The binder covers a mostly β-sheet surface of its target, a ketosteroid isomerase from Actinomycetes. The strands offer nonpolar side chains mixed with threonines, histidines and an arginine, and loops border the site.

Target sequence: MQDITIRDWFESWRQLIVDVDYDKARTMFAPDVVGFGTYMRLVRGIDELENEQWRSIWGRIAEFRFDLDSMVTGTSDDKLTGWGLCLWTSTGYAENGTPFERPGRSTVLLTRSDVDQPWQAIHTHLSLVPGTPPRTFGPPPAG

Starting binder, a 64-residue helical miniprotein: MKTEEELEKEYNERILEELFFIYKFIAPHLSKEQKKKYRKLYGKAEKDPSVAEEVQKEIWKVLR

Co-folded model of the target and the binder:
């Protein structure tokens, strides 16, 4: 029996964010996932999460990473429900191309059908540290 | 145009919404002591939203 960890889920998610790989990232989420993004906005379902949140951010930042020392995880007694909380940071870009630190926090709620099956996220919440510019425009074209 | 005070209020309210939402989902899986601490901390931030970020950090410790 292989116990796929919630930390493993977060590491996989980080890589897909960095790769801007929406198709693979969708496989890590329940179809009816509910999320709060870095804006005050509720999204319902994987299509909305991708189109309204992921596509507005992932290609417009650089160096996304989790602060793994901050990570808090836990599971239900039957190990079929789980949660992970973690700080993260990245580089955002102002409209003129000036980089700025873009740190935040995340909460992910997960379920799986059995202990040997991958975790799937049913909820995500990401929010920025106060004072961080809310919009990011991506690195300048020549960069 | 939103003031700095208004932006901070919105941020604190978002923290409270998240703490309320995840509690409803995870509470059946928490110990009696964890639930007691979570509810006490949440109530503190609900009464005074300016401490919401501090409370969130303490709740993360409860969930370890």
């Amino acid at each position: 029996m292989q116990d796929i960890t919630i930390r493993d889920w977060f590491e996989s998610w980080r890589q897909l964010i960095v790769d801007v790989d929406y198709d693979k990232a969708r496989t890590m989420f329940a179809p009816d996932v509910v999320g709060f993004g870095t804006y005050m906005r509720l999204v319902r379902g994987i299509d909305e999460l991708e189109n309204e949140q992921w596509r507005s951010i992932w290609g417009r930042i650089a160096e996304f990473r989790f602060d793994l020392d901050s990570m808090v995880t836990g599971t239900s007694d039957d190990k079929l429900t789980g949660w992970g909380l973690c700080l993260w940071t990245s580089t955002g870009y102002a409209e003129n191309g000036t980089p700025f630190e873009r740190p935040g926090r995340s909460t992910v709620l997960l379920t799986r059908s059995d202990v040997d099956q991958p975790w799937q996220a049913i909820h995500t919440h990401l929010s920025l540290v106060p004072g961080t510019p809310p919009r990011t425009f991506g690195p300048p074209p020549a960069g | 145009m939103k003031t700095e005070e208004e932006l901070e209020k919105e941020y604190n309210e978002r923290i409270l919404e998240e703490l309320f939402f995840i509690y409803k989902f995870i509470a059946p899986h928490l110990s009696k002591e964890q639930k007691k601490k979570y509810r006490k901390l949440y109530g503190k931030a609900e009464k005074d939203p300016s401490v919401a970020e501090e409370v969130q950090k303490e709740i993360w410790k409860v969930l370890r």

The binder's first and third helices form the interface. Each step alters the reference, meaning the best design so far. All structures and binding effects here are computed, and only experiments could confirm them.

## Step 1: positions 10, 18, 26 and 64

Methionine in place of Glu10, arginine in place of Glu18, methionine in place of Ile26 and leucine in place of Arg64 seem to diminish predicted affinity. The variant has no reliable placement on the target. In the reference, Glu18 hydrogen-bonds to the target's Thr107, His123 and His125. A long, positive arginine may fit poorly there, though the other changes could also matter.

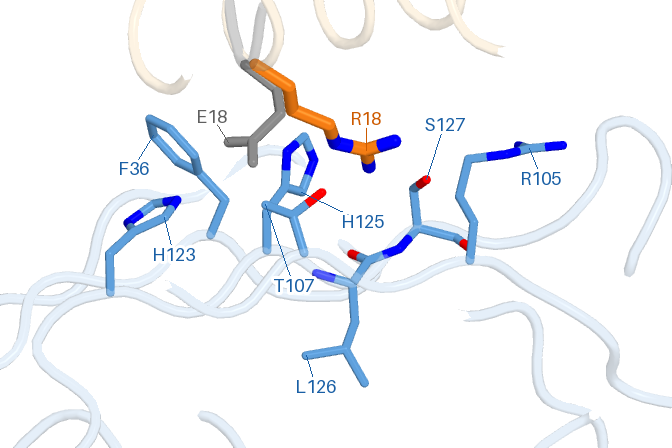
Arginine in place of Glu18, laid onto the earlier pose near target Thr107, His123 and His125, with the old side chain gray, the new one orange and target residues blue. In every panel, a dashed line is a polar contact in that particular model; a bond that most other predictions lack is treated as absent in the text.

## Step 2: the same positions

Asparagine in place of Glu10, arginine in place of Glu18, leucine in place of Ile26 and proline in place of Arg64 make the binder bind worse, by prediction. Its position is again uncertain. Arg18 is the shared suspect, but both steps also replace Ile26, which touches the target's Leu109.

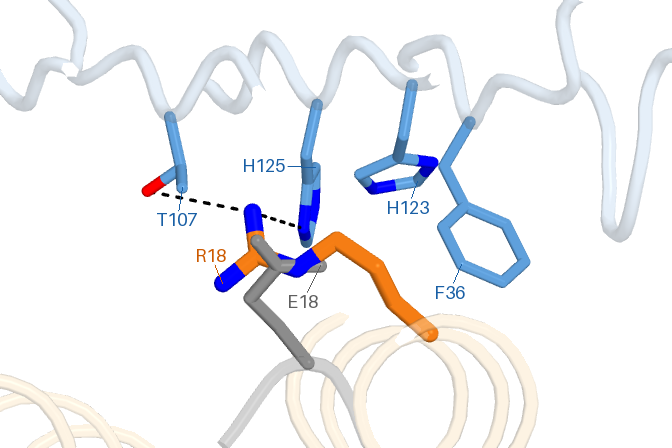
Arginine in place of Glu18, with target Phe36, Thr107, His123 and His125.

## Step 3: position 18

With serine in place of Glu18, the model indicates a likely better binder than the reference. Serine gives up the target's Thr107 but keeps hydrogen bonds to His123 and His125 and touches Phe36. A small hydroxyl probably satisfies the histidines without burying a charge. The binder's Leu7 also gains contact with the target's Tyr39. This becomes the reference.

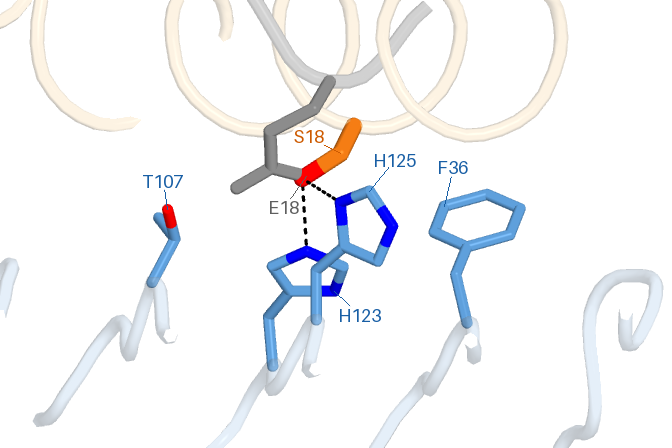
Serine in place of Glu18, with target Phe36, Thr107, His123 and His125.

## Step 4: positions 14, 53, 56 and 64

Tyrosine in place of Arg14, glutamine in place of Glu53, asparagine in place of Gln56 and lysine in place of Arg64 appear to cut predicted affinity sharply. No dependable complex emerges. The changes put at risk Arg14's hydrogen bond to the target's Tyr39 backbone, along with Glu53's salt bridge and Gln56's hydrogen bond to its Arg105.

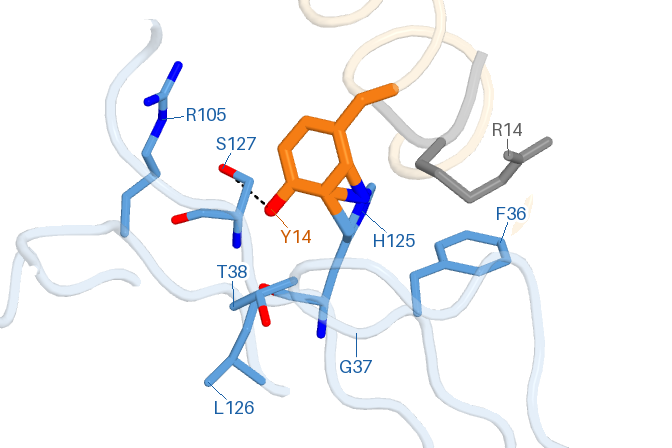
Tyrosine in place of Arg14, with target residues including Phe36, Gly37 and Thr38.

## Step 5: positions 11, 18, 21 and 60

Glutamate in place of Tyr11, glutamate in place of Ser18, glutamine in place of Phe21 and leucine in place of Trp60 are predicted to make binding far worse. The binder finds no trustworthy position. Besides undoing step 3, this removes aromatic rings that cover the target's Pro130 (Tyr11), Leu109 (Phe21) and Leu85 to Leu87 (Trp60), plausibly a heavy loss of nonpolar contact.

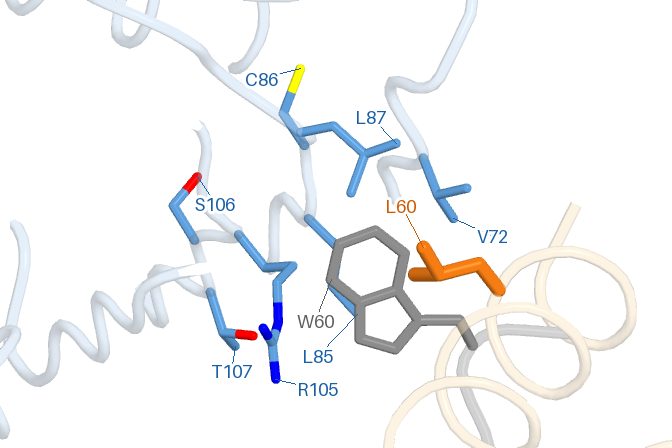
Leucine in place of Trp60, with target residues including Leu85, Cys86, Leu87 and Arg105.

## Step 6: positions 17, 25, 26 and 60

Aspartate in place of Glu17, leucine in place of Phe25, methionine in place of Ile26 and glutamine in place of Trp60 give what is likely a far poorer binder in the model. Its placement is unresolved. Polar glutamine seems a poor substitute for tryptophan over the target's Leu85 and Leu87, but its effect is not isolated.

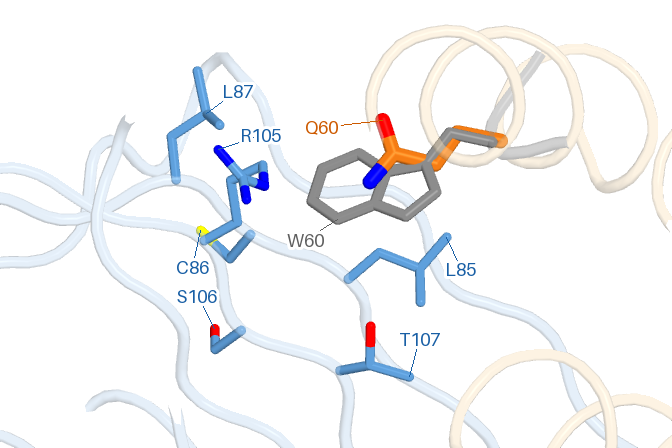
Glutamine in place of Trp60, laid onto the earlier pose near target Leu85, Cys86, Leu87 and Arg105.

## Step 7: position 14

Alanine in place of Arg14 seems to lower computed affinity. Arginine lies against the target's Phe36, Tyr39 and Arg41 and hydrogen-bonds to the Tyr39 backbone, whereas alanine only grazes Gly37, Thr38 and His125. Arginine's reach and hydrogen bonding apparently outweigh any repulsion from Arg41, so it stays.

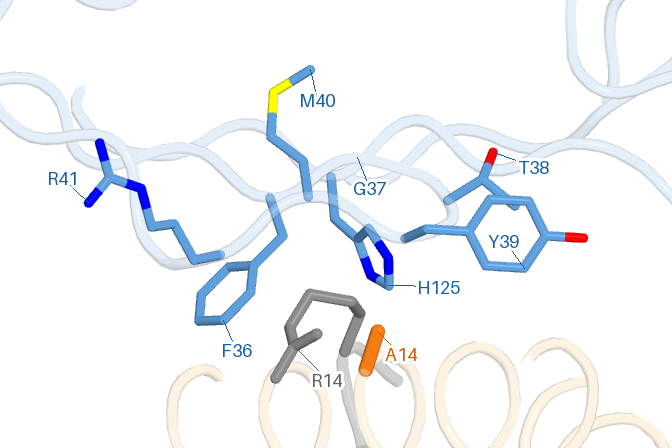
Alanine in place of Arg14, with target Phe36 through Arg41 and His125.

## Step 8: positions 10, 14 and 25

Tyrosine in place of Glu10, lysine in place of Arg14 and tryptophan in place of Phe25 make predicted binding much worse. The model cannot settle on a complex. Lysine keeps the charge but lacks arginine's flat hydrogen-bonding group, while the larger rings may crowd the target's Tyr39 (position 10) or Leu109 and Ile122 (position 25).

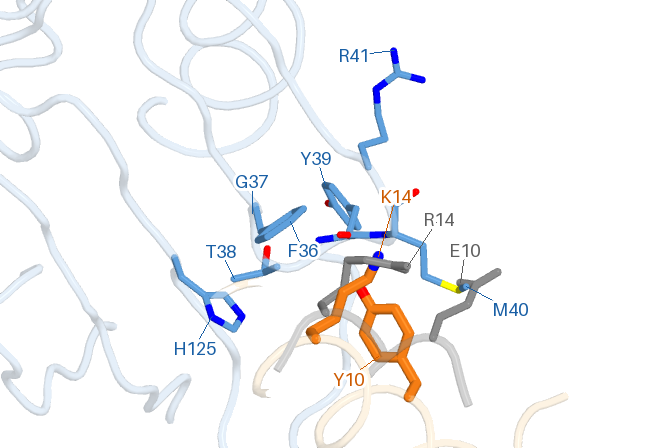
Lysine in place of Arg14 and tyrosine in place of Glu10, with target Phe36 through Arg41 and His125.

## Step 9: positions 17, 22, 29 and 64

With glutamine in place of Glu17, phenylalanine in place of Ile22, asparagine in place of His29 and phenylalanine in place of Arg64, a far poorer binder is predicted. No convincing arrangement appears. Ile22 sits against the target's Thr107, Leu109 and His123, where a ring may be too bulky, and His29's contact with target Trp83 is also at stake.

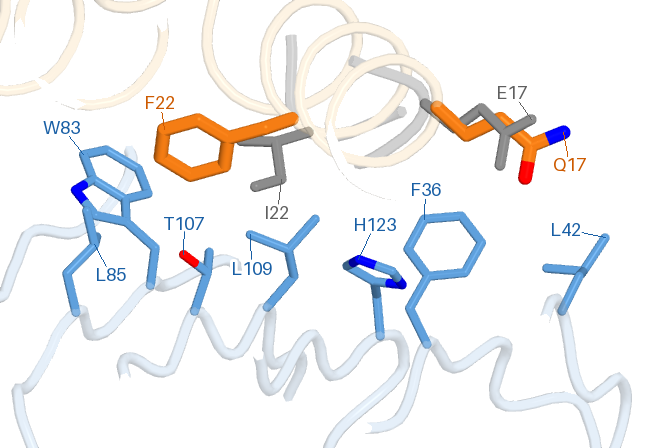
Phenylalanine in place of Ile22 and glutamine in place of Glu17, with target residues including Phe36, Thr107, Leu109 and His123.

## Step 10: positions 53, 57 and 64

Phenylalanine in place of Glu53, glutamate in place of Lys57 and lysine in place of Arg64 seem to enhance predicted affinity. Position 53 loses its salt bridge to the target's Arg105 but still touches Arg105 and Pro130, both good partners for an aromatic ring. Glu57 makes no steady contact here, and Lys64 keeps touching target Val72. The credit cannot be divided, and all three changes carry forward.

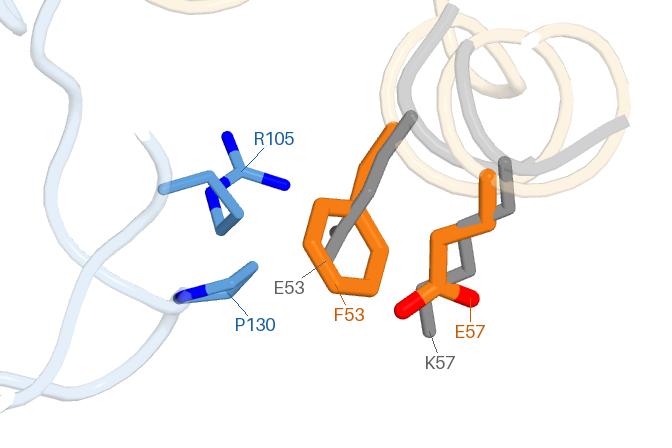
Phenylalanine in place of Glu53 and glutamate in place of Lys57, with target Arg105 and Pro130.

## Step 11: positions 11, 21, 22 and 26

Arginine in place of Tyr11, isoleucine in place of Phe21, leucine in place of Ile22 and valine in place of Ile26 make the binder bind better, as modelled. The new residues touch the target's Pro130, His123, Thr107 and Trp83 respectively, mostly with less contact than before. Meanwhile the binder's Phe25 reaches target Thr81 and Trp83, and its Phe53 backbone hydrogen-bonds to Arg105. The helices may be seated better, though the contacts give no clear explanation. This is the new reference.

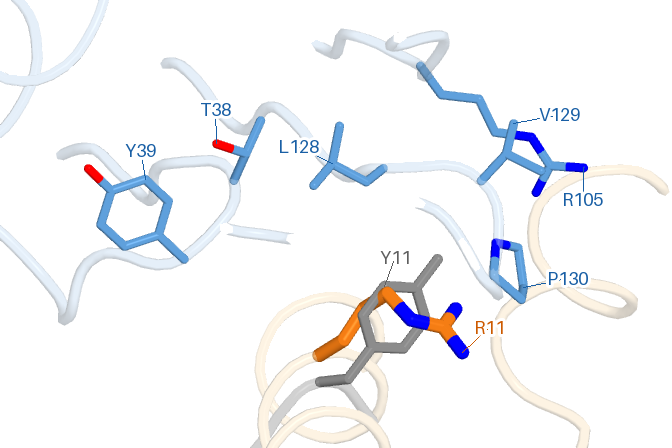
Arginine in place of Tyr11, with target residues including Thr38, Tyr39 and Pro130.

## Step 12: positions 14, 25, 53 and 60

Histidine in place of Arg14, leucine in place of Phe25, glutamate in place of Phe53 and isoleucine in place of Trp60 yield a likely much poorer binder in the prediction. His14 still hydrogen-bonds to the target's backbone, and Glu53 regains the Arg105 salt bridge but loses the backbone bond. Leu25 loses target Trp83 and Ile122, and Ile60 loses Cys86, Leu87, Arg105 and Ser106. That reduced coverage is a plausible cause.

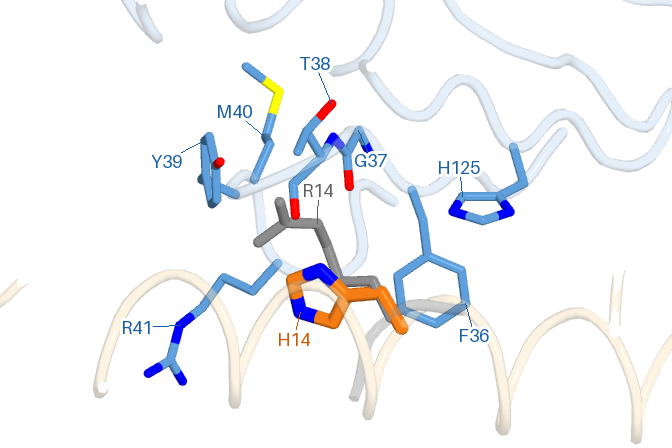
Histidine in place of Arg14, with target Phe36 through Arg41 and His125.

## Step 13: position 60

Tyrosine in place of Trp60 appears to diminish modelled affinity. Tyrosine keeps the target's Leu85 and Arg105 and adds a hydrogen bond to the Ser106 backbone, but loses Cys86 and Leu87. This isolated change suggests that tryptophan's broad ring is worth more here than the added bond, and Trp60 stays.

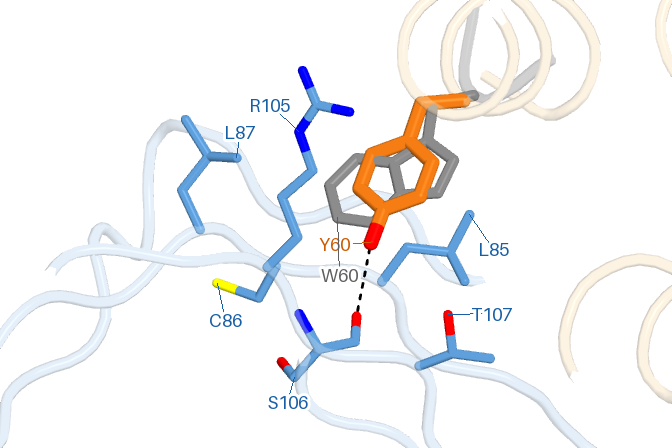
Tyrosine in place of Trp60, with target Leu85 through Leu87 and Arg105 through Thr107.

## Step 14: positions 24, 25, 40 and 44

Leucine in place of Phe25, with glutamates in place of Lys24, Lys40 and Lys44, is predicted to make binding better. Leu25 loses the target's Ile122 but keeps Thr81, Trp83 and Leu109, and the binder's Leu7 and Arg11 regain target Tyr39. The glutamates make no steady target contact, so any contribution is presumably indirect, perhaps through overall charge. All four are kept, which suggests leucine alone does not explain steps 6 and 12.

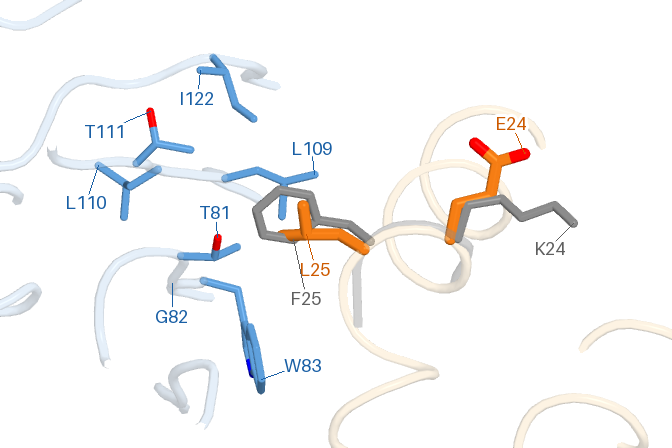
Leucine in place of Phe25 and glutamate in place of Lys24, with target residues including Thr81, Trp83, Leu109 and Ile122.

## Step 15: positions 7, 17 and 57

With isoleucine in place of Leu7, glutamine in place of Glu17 and serine in place of Glu57, the computed result is likely a poorer binder. Ile7 keeps the target's Pro134 but loses Tyr39, while Gln17 still touches Phe36. Glu57 forms a salt bridge with target Arg105 in the current reference, which neutral serine cannot replace. Either loss could matter.

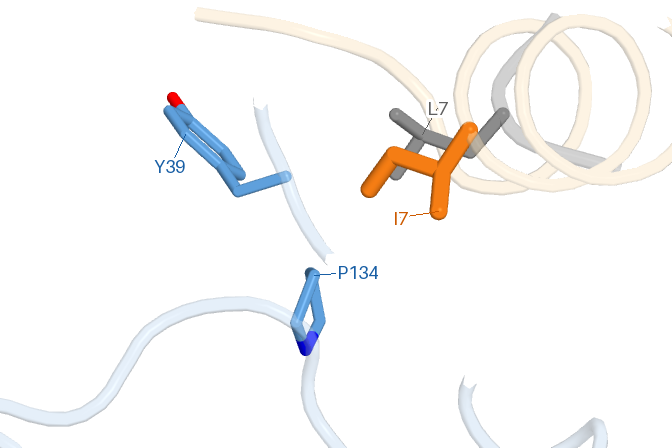
Isoleucine in place of Leu7, with target Tyr39 and Pro134.

## Step 16: positions 14, 18, 22 and 56

Methionine in place of Arg14, arginine in place of Ser18, methionine in place of Leu22 and isoleucine in place of Gln56 seem to reduce predicted affinity greatly. The binder has no credible placement. The original residues at 14, 18 and 56 hydrogen-bond to the target's Tyr39 backbone, His125 and Arg105 respectively, and nonpolar or oversized replacements probably forfeit those bonds.

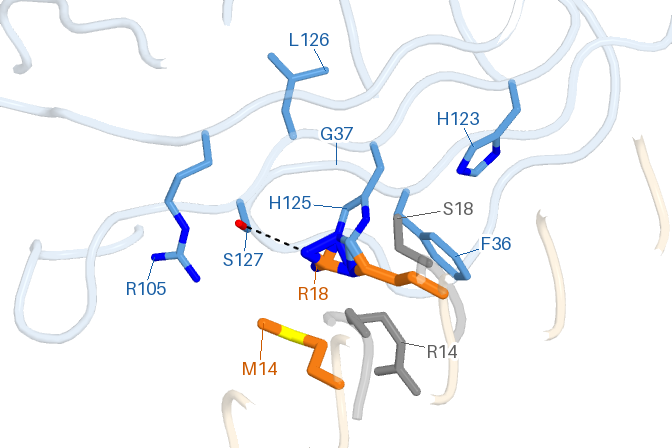
Arginine in place of Ser18 and methionine in place of Arg14, with target residues including Phe36, Gly37, His123 and His125.

## The resulting design

The best design is that of step 14, which also carries the changes from steps 3, 10 and 11. It is predicted to bind far better than the start, with a confidently modelled interface.

Final binder: MKTEEELEKERNERILESLFILYELVAPHLSKEQKKKYRELYGEAEKDPSVAFEVQEEIWKVLK

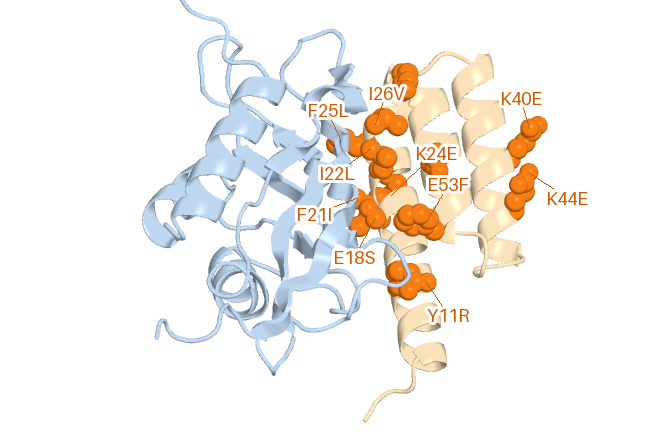
The whole final complex, with the target pale blue, the binder pale orange and side chains that differ from the start as orange spheres.

## What the target wants

Single changes give the firmest guidance. The predictions favor a small polar serine at binder position 18, facing the target's His125; arginine at 14, reaching the loop around Tyr39; and tryptophan at 60, spanning Leu85 to Leu87.

Less certainly, they favor aliphatic residues at 21, 22, 25 and 26, over the target's His123, Thr107, Leu109 and Trp83, and Leu7 and Arg11 beside its Tyr39. Around target Arg105 they favor the binder's aromatic Phe53, hydrogen-bonding Gln56 and acidic Glu57. They argue against long charged side chains at 18, replacing Arg14, and anything smaller than tryptophan at 60.